The starting design is a 90-residue minibinder that sits with its third and fourth helices against a largely helical patch of its target, thiosulfate sulfurtransferase/rhodanese-like domain-containing protein 3 from Comatulida. All structures and binding effects here come from computation, not measurement.

Target: MTTCEKEQQNSGIIRYDELRKLVNEDRVHLIDVRSNEEVKNSGKIGKATVIPVATINDALQLPEKEFTHRYGITKPSFDDDRLVFSCTAGVRCKTAWETARELGFTKSRYYEGSWREWAAKENLN

Starting binder: MSYLEKEKLALEAMKAVKEMREAGKSQDEIVEALREIMRKKGLEVPDTQLKLLYYLIMELMKAGKSEEEMLIPVVERLSSIIERIKRASQ

A model of the two together, with the target as the first chain:
Amino acid sequence: MTTCEKEQQNSGIIRYDELRKLVNEDRVHLIDVRSNEEVKNSGKIGKATVIPVATINDALQLPEKEFTHRYGITKPSFDDDRLVFSCTAGVRCKTAWETARELGFTKSRYYEGSWREWAAKENLN
Amino acid sequence: MSYLEKEKLALEAMKAVKEMREAGKSQDEIVEALREIMRKKGLEVPDTQLKLLYYLIMELMKAGKSEEEMLIPVVERLSSIIERIKRASQ
């Protein structure tokens, strides 16, 4: 893989310090792609909306009204640079992020540390 | 692809995930098996869609769904994947 191709594949990773700032400022559209049961048992980051990873491809293709009806938030626009995916350990949300990019959400990012890192740093274990 | 052909494909995918998971195979090994199943039907499915199919099947199994209950949502997912491949080839 060339250096240029590697840079084009550069991760859309957001790290803890930046995410914490955005969460505290209410300036992030955070989607937690864990199951509803996982989130119920552990809690979630900030005001994250739960959309299980298996449904993310269909969810992001819903018309805005249907998305809002189902999830209670405004559907992210394609150019939304506040769209962030999170999960437990960075694996599922990376898949969700890749899916979102393929659907045209090219400014979205994913939180690689996810709930495991967040809970540890926020002392929520 | 006809609905019956999609049903057979869905059953094959579900069987592979179930059996390989029970045998302790990794997610990567199971996703690769799904890729091969799709390739036998002439479908070159992107990695993201194979992983999403894997997660769907795993979530349905974790929820305790029977094979019959899982079949409808898995066929619907395969239909979506096939449509996505068709649009990408235009």

On binder helix 3, L52, Y55 and L56 cover a surface that includes the target's V53, A54 and T95, while T48 hydrogen-bonds to the target's E102. From helix 4, R77 reaches the backbone of the target's A54, and R84 engages its N57 and E102. Each round makes swaps in the binder and is compared with the baseline, the best design so far.

## Round 1: Q27V

Q27, on helix 2, only grazes the target's V91. The Q27V variant is predicted to keep about the same affinity, so the baseline stands. Valine makes no lasting contact, suggesting that this peripheral position contributes little.

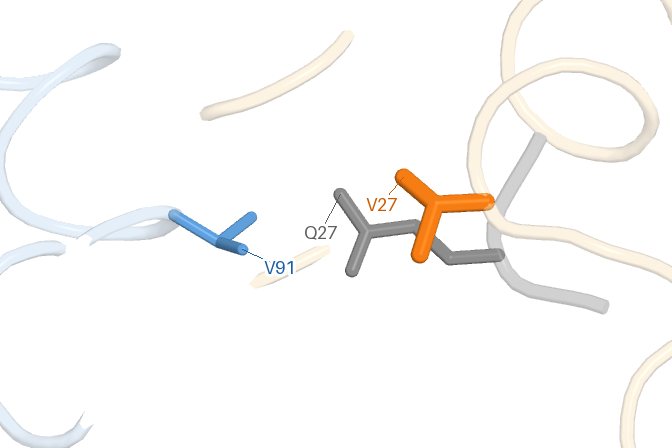
Q27V near the target's V91, with the old side chain gray, the new one orange and target residues blue. Only one of the repeated predictions is pictured each time, with dashes for its possible hydrogen bonds; the text goes by what most predictions agree on, which may be fewer bonds.

## Round 2: Y55F

Y55 rests against the target's V53, A54, R92 and T95. Checked in silico, Y55F looks like an upgrade and becomes the baseline. The ring keeps these partners except A54, and the binder's E59 gains a salt bridge to the target's R92. Removing the hydroxyl may spare the cost of burying a polar group.

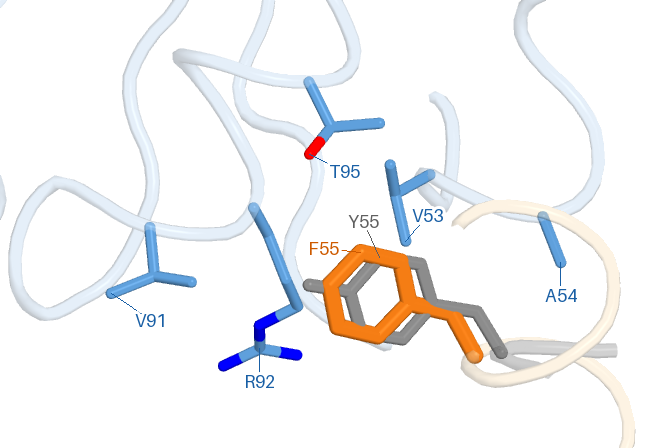
Y55F with the target's V53, A54, V91, R92 and T95.

## Round 3: Q49D

Q49, on helix 3, hydrogen-bonds to the target's N57. With Q49D, predicted binding drops sharply, and no reliable pose emerges. The shorter, charged side chain may suit these particular surroundings poorly, but there are no contacts to confirm that.

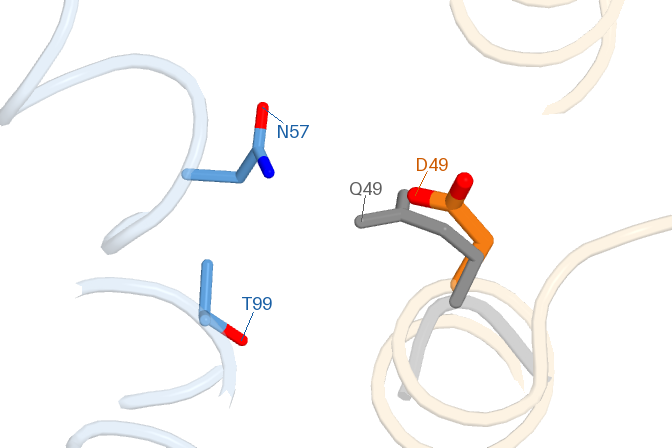
Q49D with the target's N57 and T99.

## Round 4: K51Q, L56R and R84E

K51 lies against the target's T95, L56 against its A54, and R84 links to its N57 and E102. Modelled binding shows a large loss relative to the baseline, with no dependable placement. Glutamate at 84 could repel the target's E102, though no swap can be singled out.

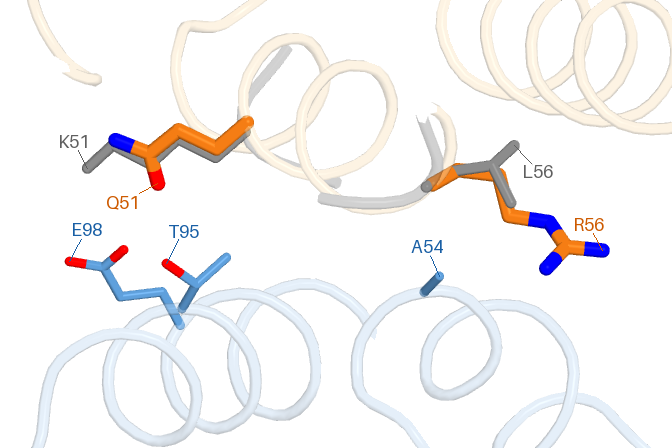
K51Q and L56R, overlaid on the earlier design's pose, with the target's A54, T95 and E98.

## Round 5: L56M

L56 covers the target's small A54 side chain. The L56M variant is expected to match the baseline's affinity and is not adopted. Methionine keeps that contact, probably because it is flexible and close to leucine in size.

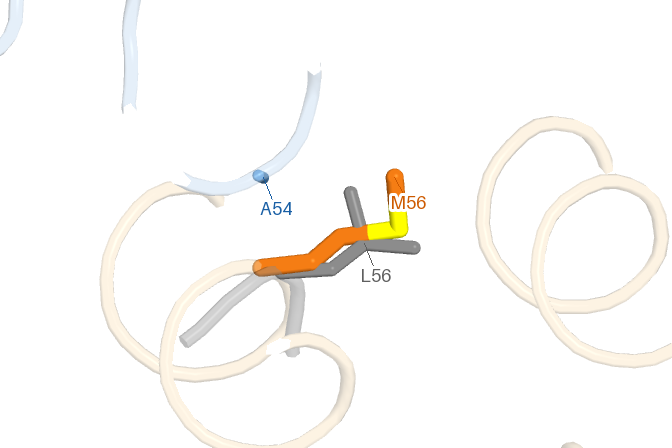
L56M beside the target's A54.

## Round 6: L56F

An aromatic ring now replaces the leucine touching the target's A54. In silico, L56F looks like a major downgrade. The ring still meets A54, and the binder's K51 pairs with the target's E98, but the binder's E59 and R84 lose their salt bridges to R92 and E102. Phenylalanine's bulk may shift the whole interface.

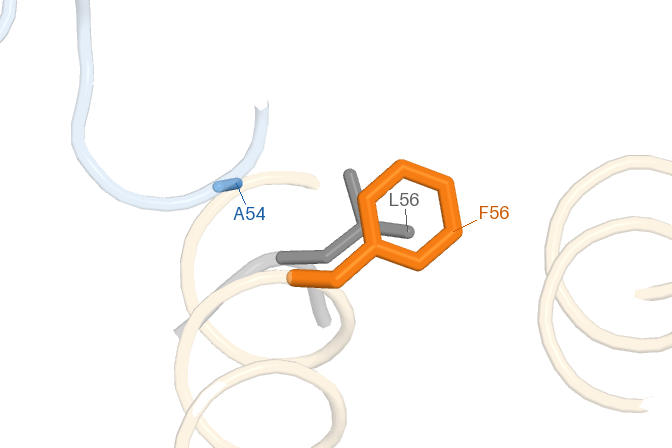
L56F beside the target's A54.

## Round 7: P46K

P46, in the loop before helix 3, has no persistent target contact. When P46K is applied, predicted binding goes up, giving a new baseline. Lysine only brushes the target's E102, so the benefit may come from general attraction to this acidic edge or from a freer loop.

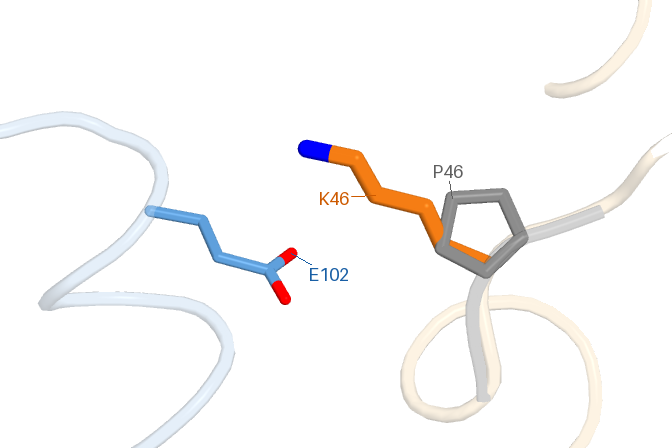
P46K near the target's E102.

## Round 8: Q27N, F55M and L56Y

Q27 skims the target's V91, F55 sits on its V53, R92 and T95, and L56 meets its A54. The computed result is a steep loss in binding, without a trustworthy pose. Removing the central ring while enlarging its neighbour could spoil the fit, but the effects cannot be separated.

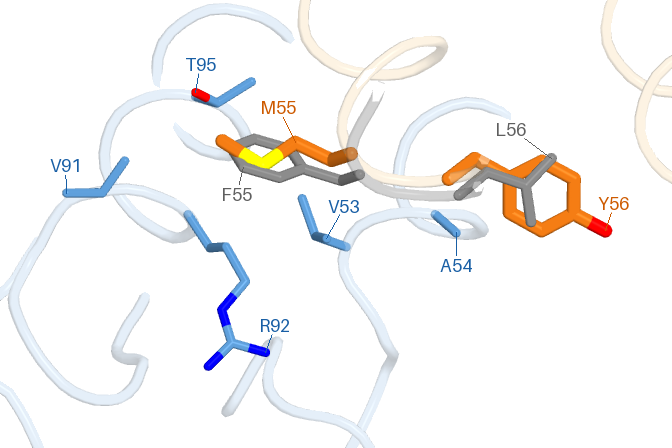
F55M and L56Y with the target's V53, A54, V91, R92 and T95.

## Round 9: K51L, L52M and R77M

K51 touches the target's T95, and L52 its V53 and T95. In this baseline, R77 forms a salt bridge with the target's D58. The variant is predicted to lose much of its affinity and finds no convincing position. Altered packing and the removal of positive charge near an acidic surface are both possible causes.

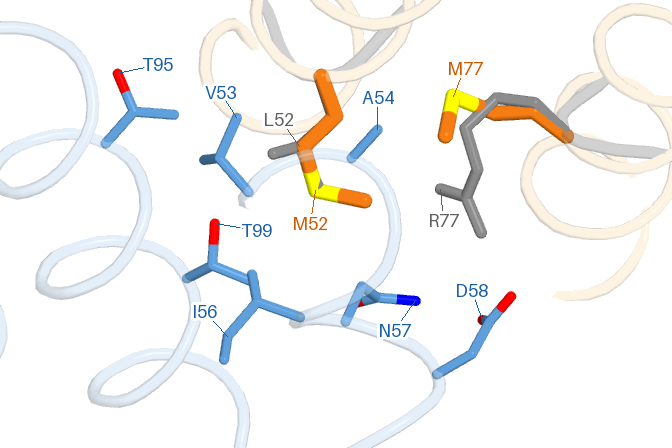
L52M and R77M, overlaid on the earlier design's pose, with target residues including V53, D58 and T95.

## Round 10: Q49L

Q49's amide hydrogen-bonds to the target's N57. Checked computationally, Q49L looks like a downgrade. Leucine cannot form that bond and hardly reaches N57. The binder's K51 gains a salt bridge to the target's E98, but its R77 and S80 let go of D58, and its R84 of E102. The hydrogen bond may help hold this polar network in register.

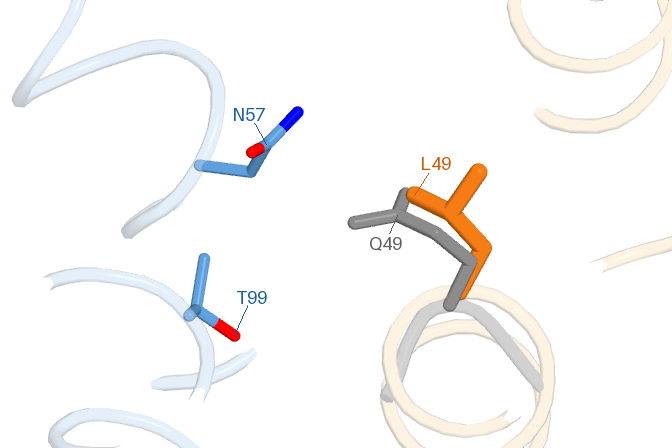
Q49L with the target's N57 and T99.

## Round 11: K46Y, Q49M and L52T

K46 brushes the target's E102, Q49 bonds to its N57, and L52 nestles against its V53 and T95. With these swaps, modelled binding falls a long way, and the pose is uncertain. A charge, a hydrogen-bonding group and some hydrophobic bulk disappear together, and any could matter.

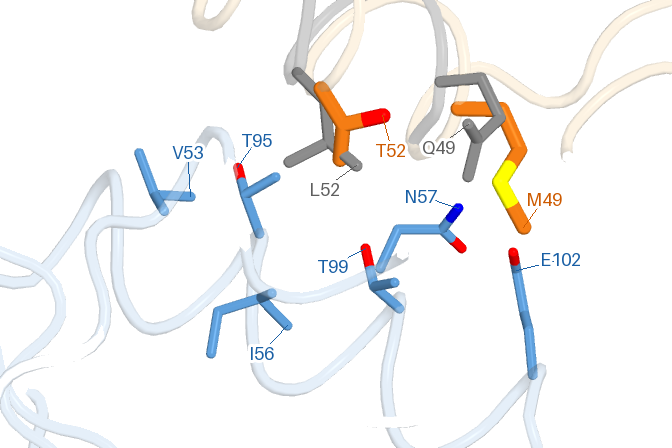
L52T and Q49M with target residues including V53, N57 and T95.

## Round 12: E7R

E7, on helix 1, makes no lasting target contact. Computed binding for E7R is roughly at parity, leaving the baseline in place. Arginine makes none either, so the charge reversal is probably too remote to count.

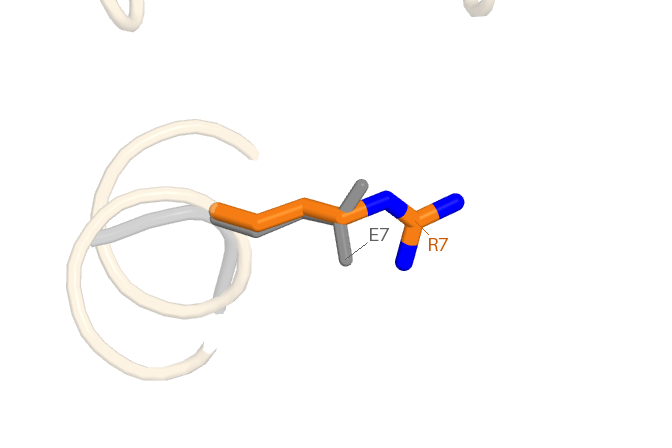
E7R, with no target residue near enough to be drawn.

## Round 13: L56P

L56 contacts the target's A54 from within helix 3. The L56P variant is expected to lose affinity heavily, and no credible pose appears. Proline lacks the backbone NH needed for helical hydrogen bonding and likely distorts the main binding helix.

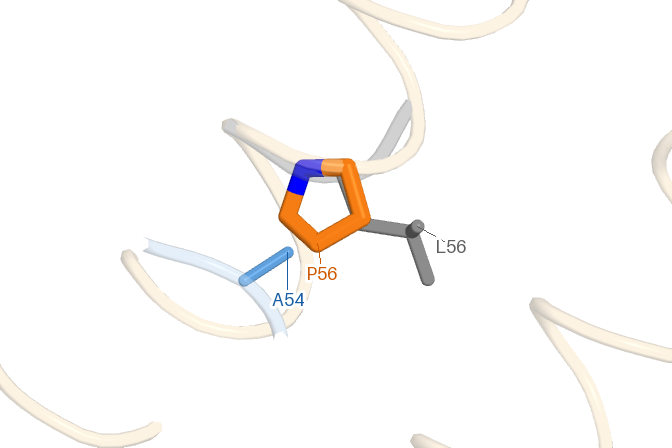
L56P, overlaid on the earlier design's pose, beside the target's A54.

## Round 14: K51E, L56V and R77L

K51, L56 and R77 meet the target's T95, A54 and D58, respectively. In silico, the combination looks like a severe downgrade, with no settled placement. Glutamate may repel the target's nearby E98, and valine is less comfortable in a helix, but neither effect is isolated.

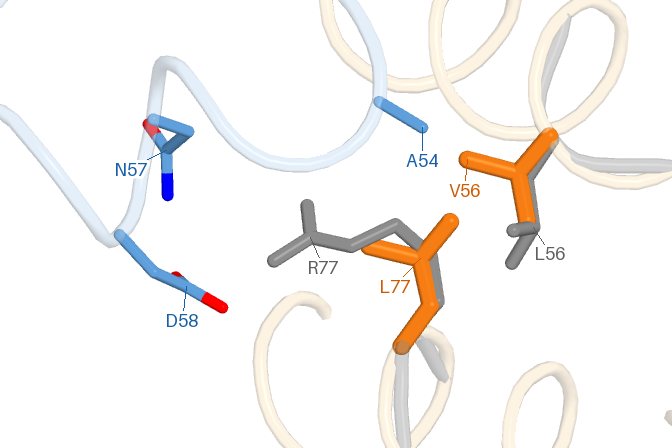
R77L and L56V, overlaid on the earlier design's pose, with the target's A54, N57 and D58.

## Round 15: R77Y

R77 pairs with the target's D58. When R77Y is applied, predicted binding goes down greatly. Tyrosine just grazes the target's A54. The binder's L52 picks up the target's I56, R84 switches from E102 to D58, and Q49 loses its bond to N57. The large ring may force a rearrangement that breaks this bond.

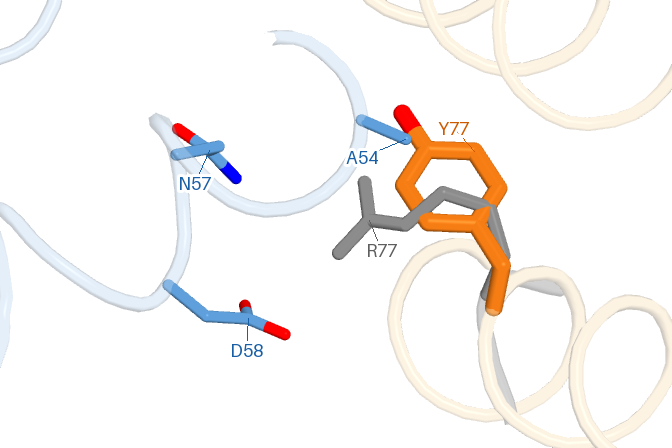
R77Y with the target's A54, N57 and D58.

## Round 16: Q49D, L56H and R77H

Q49 bonds to the target's N57, L56 touches its A54, and R77 pairs with its D58. The computed result is a gain in binding, and all three swaps enter the baseline.

Both histidines rest on the target's A54. As in round 15, L52 reaches the target's I56 and R84 moves from E102 to D58, but here D49 preserves the hydrogen bond to N57. R84 also trades its own bond to N57 for packing against it. Since Q49D alone fared badly on an earlier baseline, its effect seems to depend on its surroundings, and no single swap earns the credit.

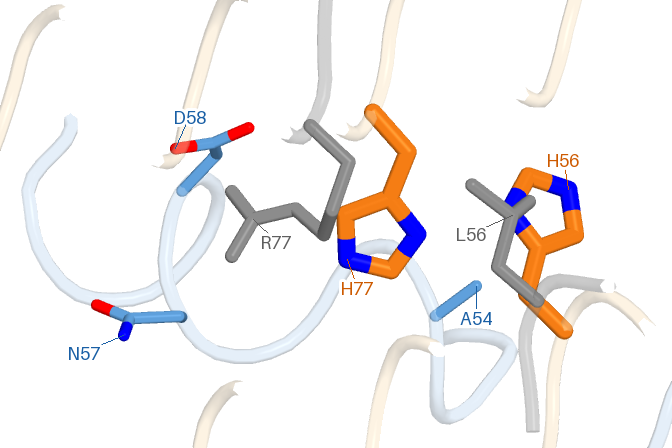
R77H and L56H with the target's A54, N57 and D58.

## Round 17: D49M

D49 hydrogen-bonds to the target's N57. The D49M variant is predicted to suffer a large loss of affinity. Methionine merely leans on N57, while the binder's H77 and R84 lose their packing against the target's A54 and N57. A new salt bridge from K51 to the target's E98 does not compensate, which again suggests that position 49 needs a polar group.

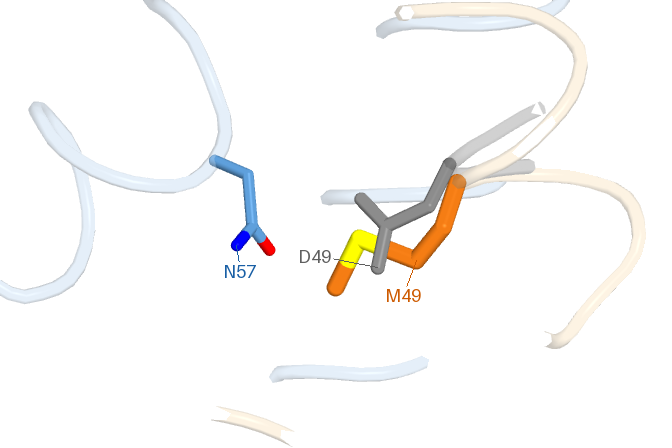
D49M beside the target's N57.

## The final design

The best design comes from round 16 and carries P46K, Q49D, Y55F, L56H and R77H. It is predicted to bind far better than the start, with a confidently modelled interface.

Final binder: MSYLEKEKLALEAMKAVKEMREAGKSQDEIVEALREIMRKKGLEVKDTDLKLLYFHIMELMKAGKSEEEMLIPVVEHLSSIIERIKRASQ

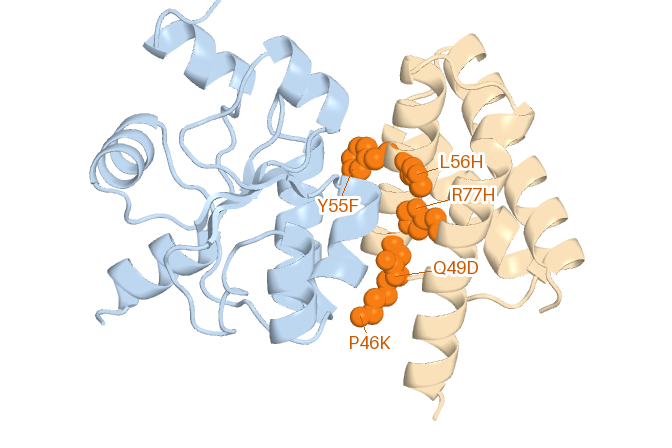
The final complex, with the target pale blue, the binder pale orange and side chains that differ from the start as orange spheres.

The predictions favor a hydrophobic centre on binder helix 3, with L52 against the target's V53, I56 and T95, and phenylalanine at 55 against its V53, V91, R92 and T95. Beside that centre, binder position 49 needs to hydrogen-bond to the target's N57. Glutamine serves, as does aspartate in the design with histidines at 56 and 77 covering the target's A54.

Around the rim, the favored design offers complementary polar groups: K46 and T48 for the target's E102, S80 and R84 for its D58, and E59 for its R92, although E59 also lies near the target's like-charged E38.

The predictions argue against hydrophobic side chains at binder position 49, phenylalanine or proline at 56, and tyrosine at 77. Acidic residues at 51 or 84 also look risky, though they appear only alongside other swaps.